# Side-chain swaps in a minibinder against RusA

How do you grip a surface where small nonpolar patches sit among hydroxyls, amides and charges? A binder has to cover the greasy parts without stranding polar groups away from water. That is the problem at this site on RusA, a crossover junction endodeoxyribonuclease from Nocardiaceae, approached here with a 73-residue helical minibinder.

Target sequence: MTRIDLPWTRPPLSMNDRGFTRGAALAKARIVREVRQTTHTLATAARLPRGVAHVTVQLHYRPRDNGRRDTDNLVATLKPICDALAAGTAKHPGYGMVPDDIPRWMAKPEPIIHPPAAKGLPGALWLEVTWKD

Starting binder: MEKATEKAVDLANSVPKDEDGGLDKAAVKSNLKKLKKQAKKGDPEHKEIFKLYILLIKVMARRAAEARAARQQ

Computed backbone of the complex, before any changes:
Amino acid sequence: MTRIDLPWTRPPLSMNDRGFTRGAALAKARIVREVRQTTHTLATAARLPRGVAHVTVQLHYRPRDNGRRDTDNLVATLKPICDALAAGTAKHPGYGMVPDDIPRWMAKPEPIIHPPAAKGLPGALWLEVTWKD
Amino acid sequence: MEKATEKAVDLANSVPKDEDGGLDKAAVKSNLKKLKKQAKKGDPEHKEIFKLYILLIKVMARRAAEARAARQQ
Repeated sequence: MTRIDLPWTRPPLSMNDRGFTRGAALAKARIVREVRQTTHTLATAARLPRGVAHVTVQLHYRPRDNGRRDTDNLVATLKPICDALAAGTAKHPGYGMVPDDIPRWMAKPEPIIHPPAAKGLPGALWLEVTWKD
Repeated sequence: MEKATEKAVDLANSVPKDEDGGLDKAAVKSNLKKLKKQAKKGDPEHKEIFKLYILLIKVMARRAAEARAARQQ
């Protein structure tokens, strides 16, 4: 198991995107690309193995305060993270822990939301990556 | 830019670290100055290495702060 701290203090993506304009759609695409690149870089830094038999990607979130529930945004954020850890395609290559993000190769448990820290620390996101073989 | 990623990772991993993972600030400052100078020359690879190094240092510093808080409590 390896913990990977992420650079965001809140989920960077939203499932309830009201982006029916071209500008909003382009902004979302840029964020998705950034999440993929970030995940790939951090996987490289952590020396995660490639070509394993199975991987579990558990997303964790500790909000700054008790004011909001971001469950849907966490699911939206987890998708490009998992895409980036799988092999991807020739056009959008991934890190290559497994060939694809389907259940045969990858488990994507529901993200865990923690209570805020008692001292009011900034929000945090991290992964726990577990693999087999 | 797989090559740029590996170079940024190697540089970030080379920074001396204390018991909580806290980064040697002088080493980080020196690396940032050197990378910024190289990126200013306009080479796309050096611009990418600079960007990725900043990301890595930010994440490492945050992890160290979390580790320090946990150890003290």

All structures and all effects of sequence changes here are computed, not measured. Each design modifies the running best, and its swaps carry forward only where I say so.

## Val9→Lys

Binder Val9, in helix 1, rests against target Thr44 and Ala45. The predicted outcome of swapping it for lysine is a loss of binding. Lys9 hydrogen-bonds to the Ala45 backbone but sits near the positive charge of target Arg47, and contacts with target Gln37 and Thr41 drop away elsewhere. Repulsion probably outweighs the new bond.

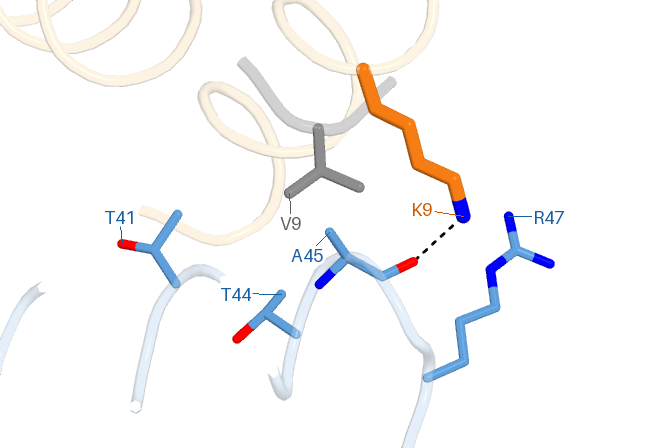
Val9→Lys near target Thr44, Ala45 and Arg47, with the old side chain gray, the new one orange and target residues blue. In every panel, a dashed line is a polar contact in that particular model; the text follows the consensus of the predictions, so the two can differ.

## Leu56→Asn

Binder Leu56, in helix 3, leans on target Thr41. Computationally, the asparagine design binds less favorably than the running best. Asn56 only grazes target Ala45, and a new hydrogen bond from binder Lys51 to target Gln37 does not compensate. The likely cost is the lost nonpolar cover over Thr41.

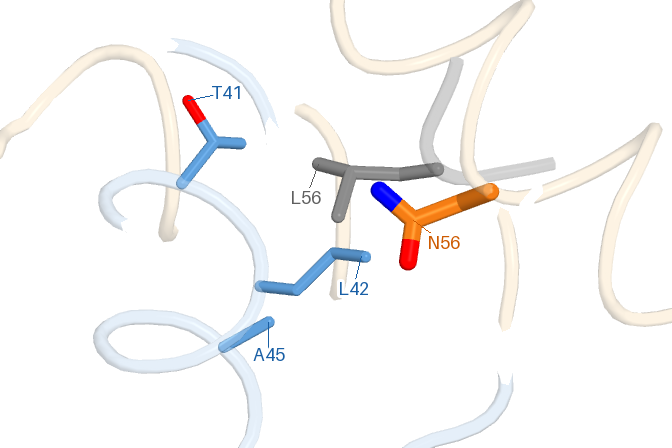
Leu56→Asn with target Thr41, Leu42 and Ala45.

## Leu55→Gly

Binder Leu55, in helix 3, nestles among target Pro7, Thr38 and Thr41. With glycine there, a great deal of predicted affinity is lost. The complex has no reliable modelled arrangement, so new contacts cannot be read. Presumably the binder needs a side chain here to fill the space between the target's loop and helix.

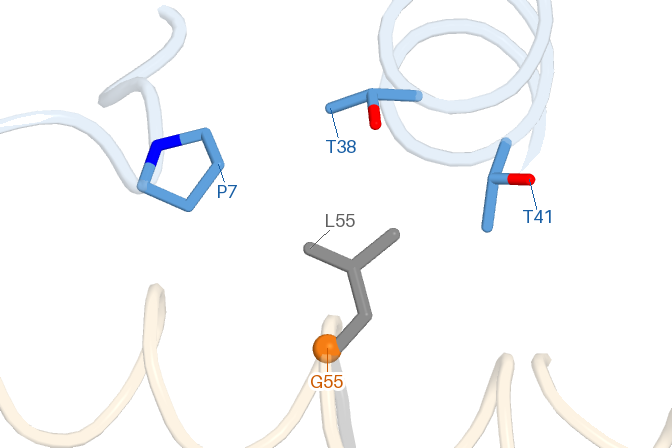
Leu55→Gly, laid onto the earlier design's pose, with target Pro7, Thr38 and Thr41.

## Leu52→Gly

One turn earlier, binder Leu52 contacts target Gln37 and Thr41. The computed outcome of a glycine here is a gain in binding, and the swap carries forward. Gly52 hardly reaches Thr41, so the contacts do not explain the gain. Removing bulk may let the helices settle together more comfortably.

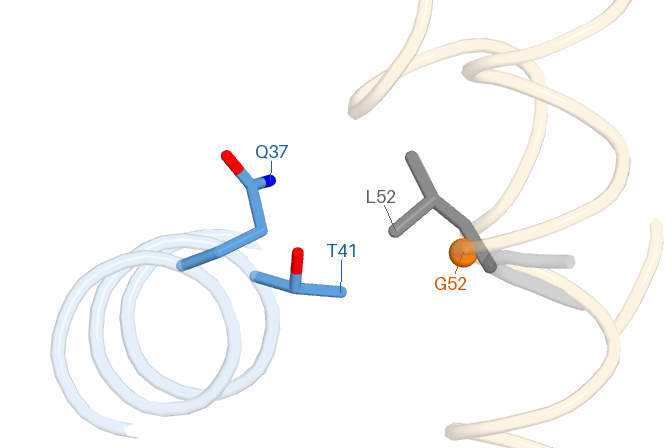
Leu52→Gly with target Gln37 and Thr41.

## Leu55→Gln

This design puts glutamine in place of binder Leu55, which touches target Pro7, Thr38 and Thr41. It is predicted to bind less well than the running best. Of those partners, Gln55 keeps only Thr38. Binder Val59 picks up target Leu6 and Leu42, while binder Asp10 loses a salt bridge to target Arg47. The polar amide seems a poorer filler than leucine in these surroundings.

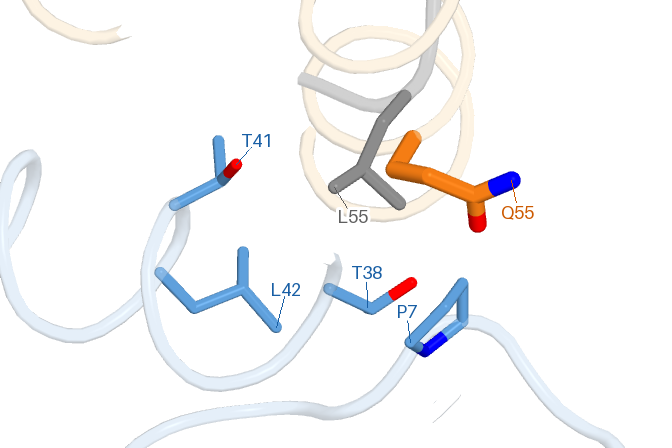
Leu55→Gln with target Pro7, Thr38, Thr41 and Leu42.

## Arg62→Tyr

Binder Arg62, in helix 3, lies against target Pro7 and hydrogen-bonds to its backbone. As a result of the tyrosine swap, modelled affinity is lost. Tyr62 merely brushes the target's own Arg62 and Ala124. The missing hydrogen bond need not be the cause, since a stiff, bulky ring may simply fit badly beside this loop.

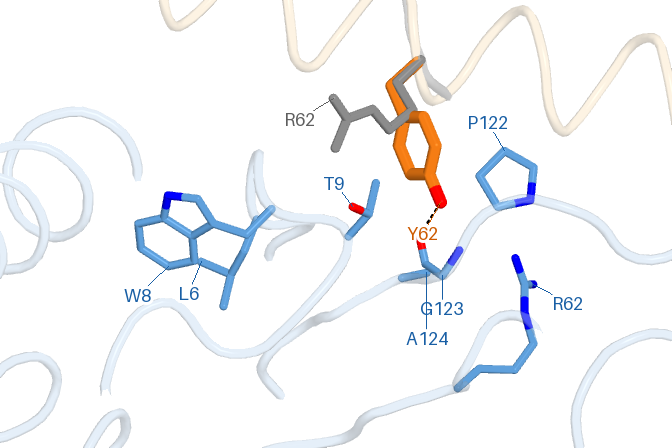
Binder Arg62→Tyr with target Leu6, Trp8, Arg62 and Ala124.

## Gln73→Asp

Gln73, at the binder's C-terminus, has no steady partner on the target. The predicted outcome of an aspartate is no real change in binding. Asp73 forms a salt bridge with target Lys119, but an ion pair on a presumably mobile, solvated tail is probably worth little.

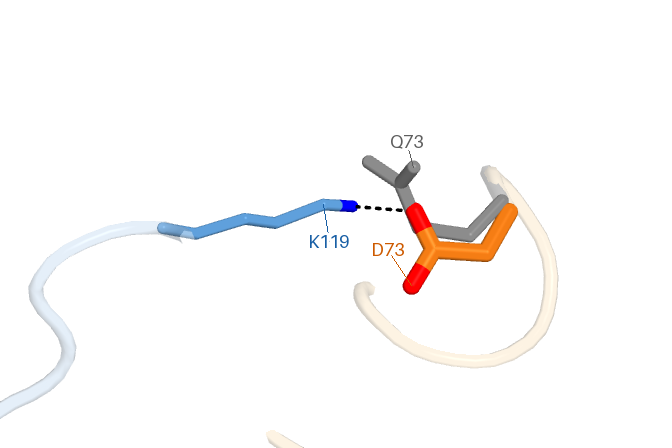
Gln73→Asp with target Lys119, the old binder laid onto the new pose.

## Lys58→Arg

Binder Lys58, in helix 3, sits against target Pro7. Computationally, the arginine design binds comparably to the running best. Arg58 keeps the charge but only skims Pro7, which suggests that close contact from this position contributes little.

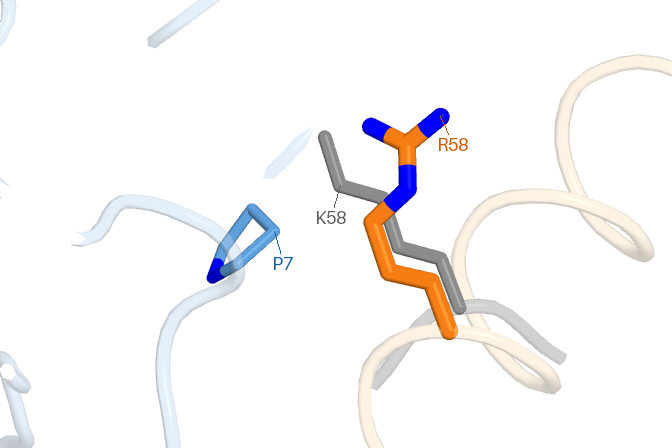
Lys58→Arg with target Pro7.

## Glu48→Tyr

Binder Glu48, in helix 3, makes glancing contact with target Gln37. With tyrosine, predicted affinity is neither gained nor lost. Tyr48 finds no lasting partner, so the ring apparently has nothing to cover at this edge of the interface.

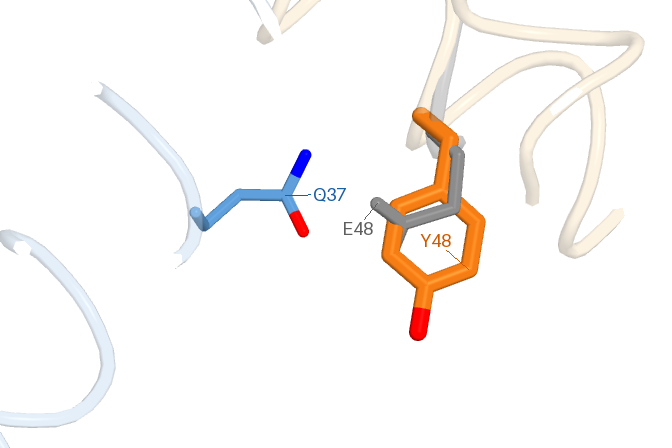
Glu48→Tyr with target Gln37.

## Arg62→Asn

Asparagine now replaces binder Arg62, which contacts target Pro7 and bonds to its backbone. The computed outcome is no real change in binding. Asn62 loses the bond and scarcely meets Pro7. That bond therefore looks dispensable, pointing to size or shape as tyrosine's problem.

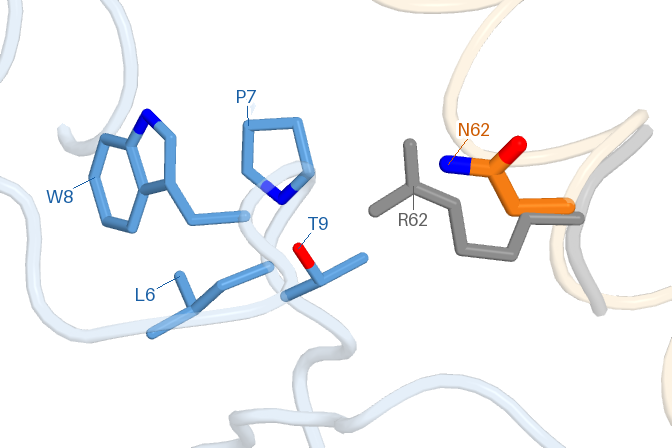
Binder Arg62→Asn with target Leu6, Pro7, Trp8 and Thr9.

## Lys51→Phe and Leu55→Gln

Two helix 3 swaps come together: phenylalanine for binder Lys51, which has no steady target contact, and glutamine for Leu55, which touches target Pro7, Thr38 and Thr41. Computationally, this design binds more favorably than the running best, and both swaps carry forward.

Phe51 lies across target Glu34, Gln37 and Thr38, while Gln55 touches Thr38. As with Gln55 alone, binder Val59 gains target Leu6 and Leu42, and binder Asp10 loses its salt bridge. Binder Thr5 also reaches target His40.

Because Leu55→Gln alone is unfavorable on the same background, Phe51 probably drives the gain, its ring covering the carbon-rich parts of those polar side chains. Phe51 is not tried alone, so whether glutamine helps or hinders beside it is unknown.

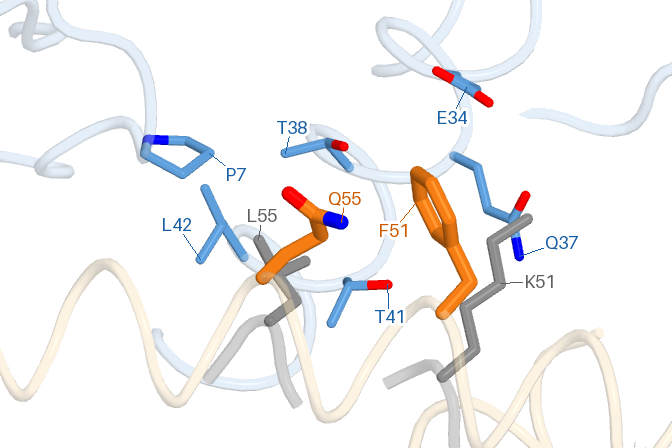
Lys51→Phe and Leu55→Gln with target Pro7, Glu34, Gln37, Thr38 and Thr41.

## Thr5→Ser

Binder Thr5, in helix 1, presses against target His40, Thr41 and Thr44. As a result of the serine swap, predicted affinity is gained, and this design becomes the running best. Ser5 stays against Thr41 and Thr44 and hydrogen-bonds to His40 and Thr41, although binder Glu66 loses its salt bridge to target Arg62. Dropping the methyl group plausibly frees the hydroxyl to face its partners.

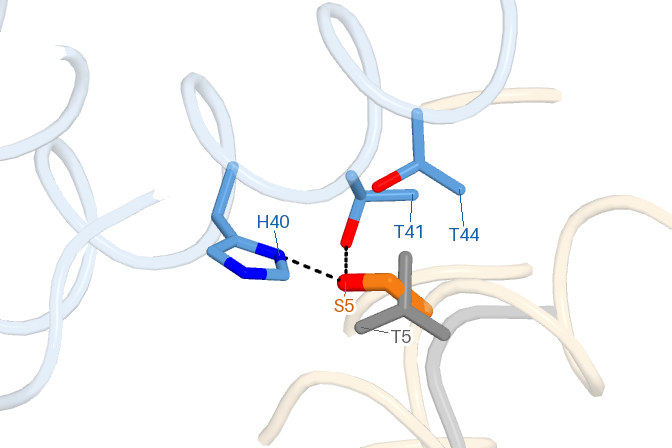
Thr5→Ser with target His40, Thr41 and Thr44.

## Leu23→Pro and Pro44→Lys

Neither binder Leu23, in a loop, nor Pro44, in helix 3, has a steady target contact. The predicted outcome of swapping them for proline and lysine is essentially unchanged binding. The salt bridge from binder Glu66 to target Arg62 returns, but both new residues stay off the interface, which likely explains the indifference.

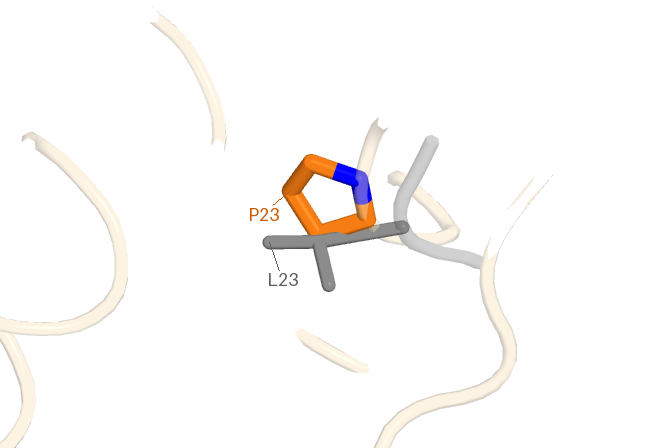
Leu23→Pro, with no target residue close enough to draw.

## Glu48→Leu and Ala61→Arg

In helix 3, binder Glu48 grazes target Gln37, and Ala61 has no regular partner. Computationally, the design carrying leucine and arginine binds about as well as the running best. Leu48 settles against Gln37, Arg61 finds no steady contact, and binder Ser5 adds hydrogen bonds to target Gln37 and the Thr41 backbone. Extra contacts need not mean stronger predicted binding.

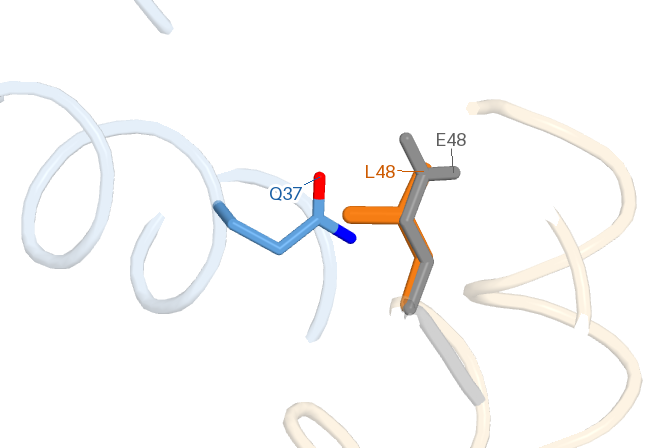
Glu48→Leu with target Gln37.

## Arg63→Lys

Binder Arg63, in helix 3, forms a salt bridge with target Asp5. With lysine, expected affinity neither rises nor falls appreciably. Lys63 touches Asp5 without the bridge, and binder Glu2 also loses its pairing with target Arg50. Water may compete well enough to make both bridges cheap to lose.

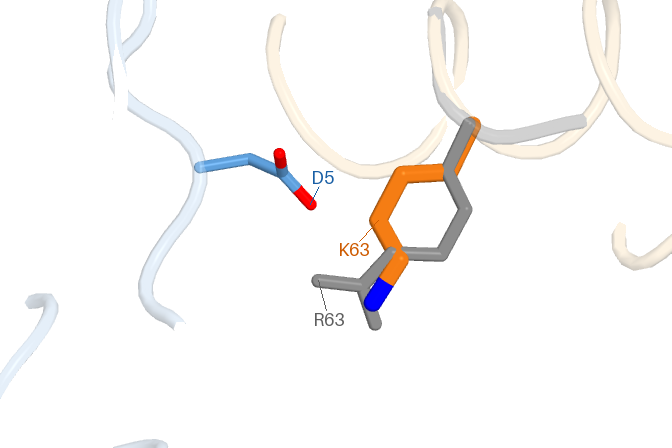
Arg63→Lys with target Asp5.

## Arg62→Asn alongside Ser5, Phe51 and Gln55

Binder Arg62 now rests on target Pro7 and hydrogen-bonds to the backbone of Leu6 and Trp8. The predicted outcome of asparagine is again no real change in binding. Asn62 just brushes Pro7, binder Gln55 loses a contact with that proline, and binder Glu66 pairs with target Arg62. The backbone bonds appear optional on this background too.

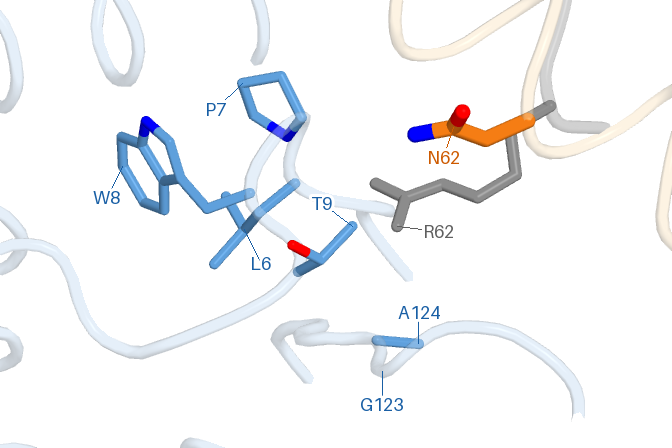
Binder Arg62→Asn with target Leu6, Pro7, Trp8, Thr9, Gly123 and Ala124.

## The overall best design

The best design carries Thr5→Ser, Lys51→Phe, Leu52→Gly and Leu55→Gln. It is predicted to bind far better than the starting binder, with a confidently modelled interface.

Final sequence: MEKASEKAVDLANSVPKDEDGGLDKAAVKSNLKKLKKQAKKGDPEHKEIFFGYIQLIKVMARRAAEARAARQQ

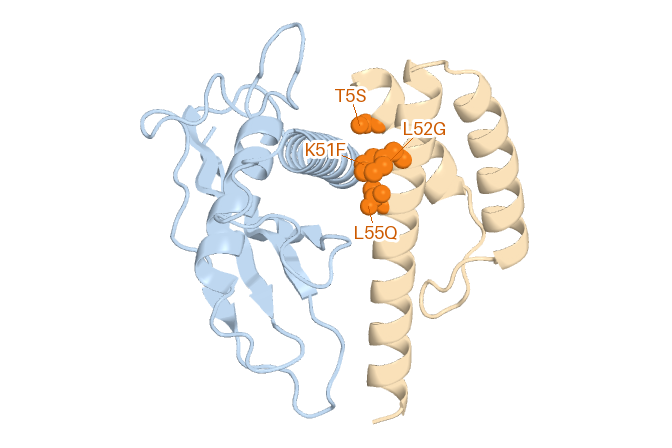
The whole final complex, target pale blue and binder pale orange, with side chains that differ from the start as orange spheres.

## What this target wants

The predictions favor a close fit against the target helix from Glu34 to Ala45 and the loop around Pro7. On binder helix 3, that means an aromatic ring at 51, minimal bulk at 52 and a nonpolar side chain at 56. Position 55 needs a substantial side chain: leucine beats glutamine in the direct comparison, though glutamine serves alongside Phe51. Binder Val59 also covers the loop but is never varied. On helix 1, they favor a small hydroxyl at 5, facing target His40 and Thr41, and a compact nonpolar residue at 9.

They disfavor a positive charge at binder position 9, glycine at 55, a short amide at 56 and a bulky ring at 62. Peripheral salt bridges and the backbone hydrogen bonds from position 62 come and go with little predicted effect, so fit at the center deserves attention first.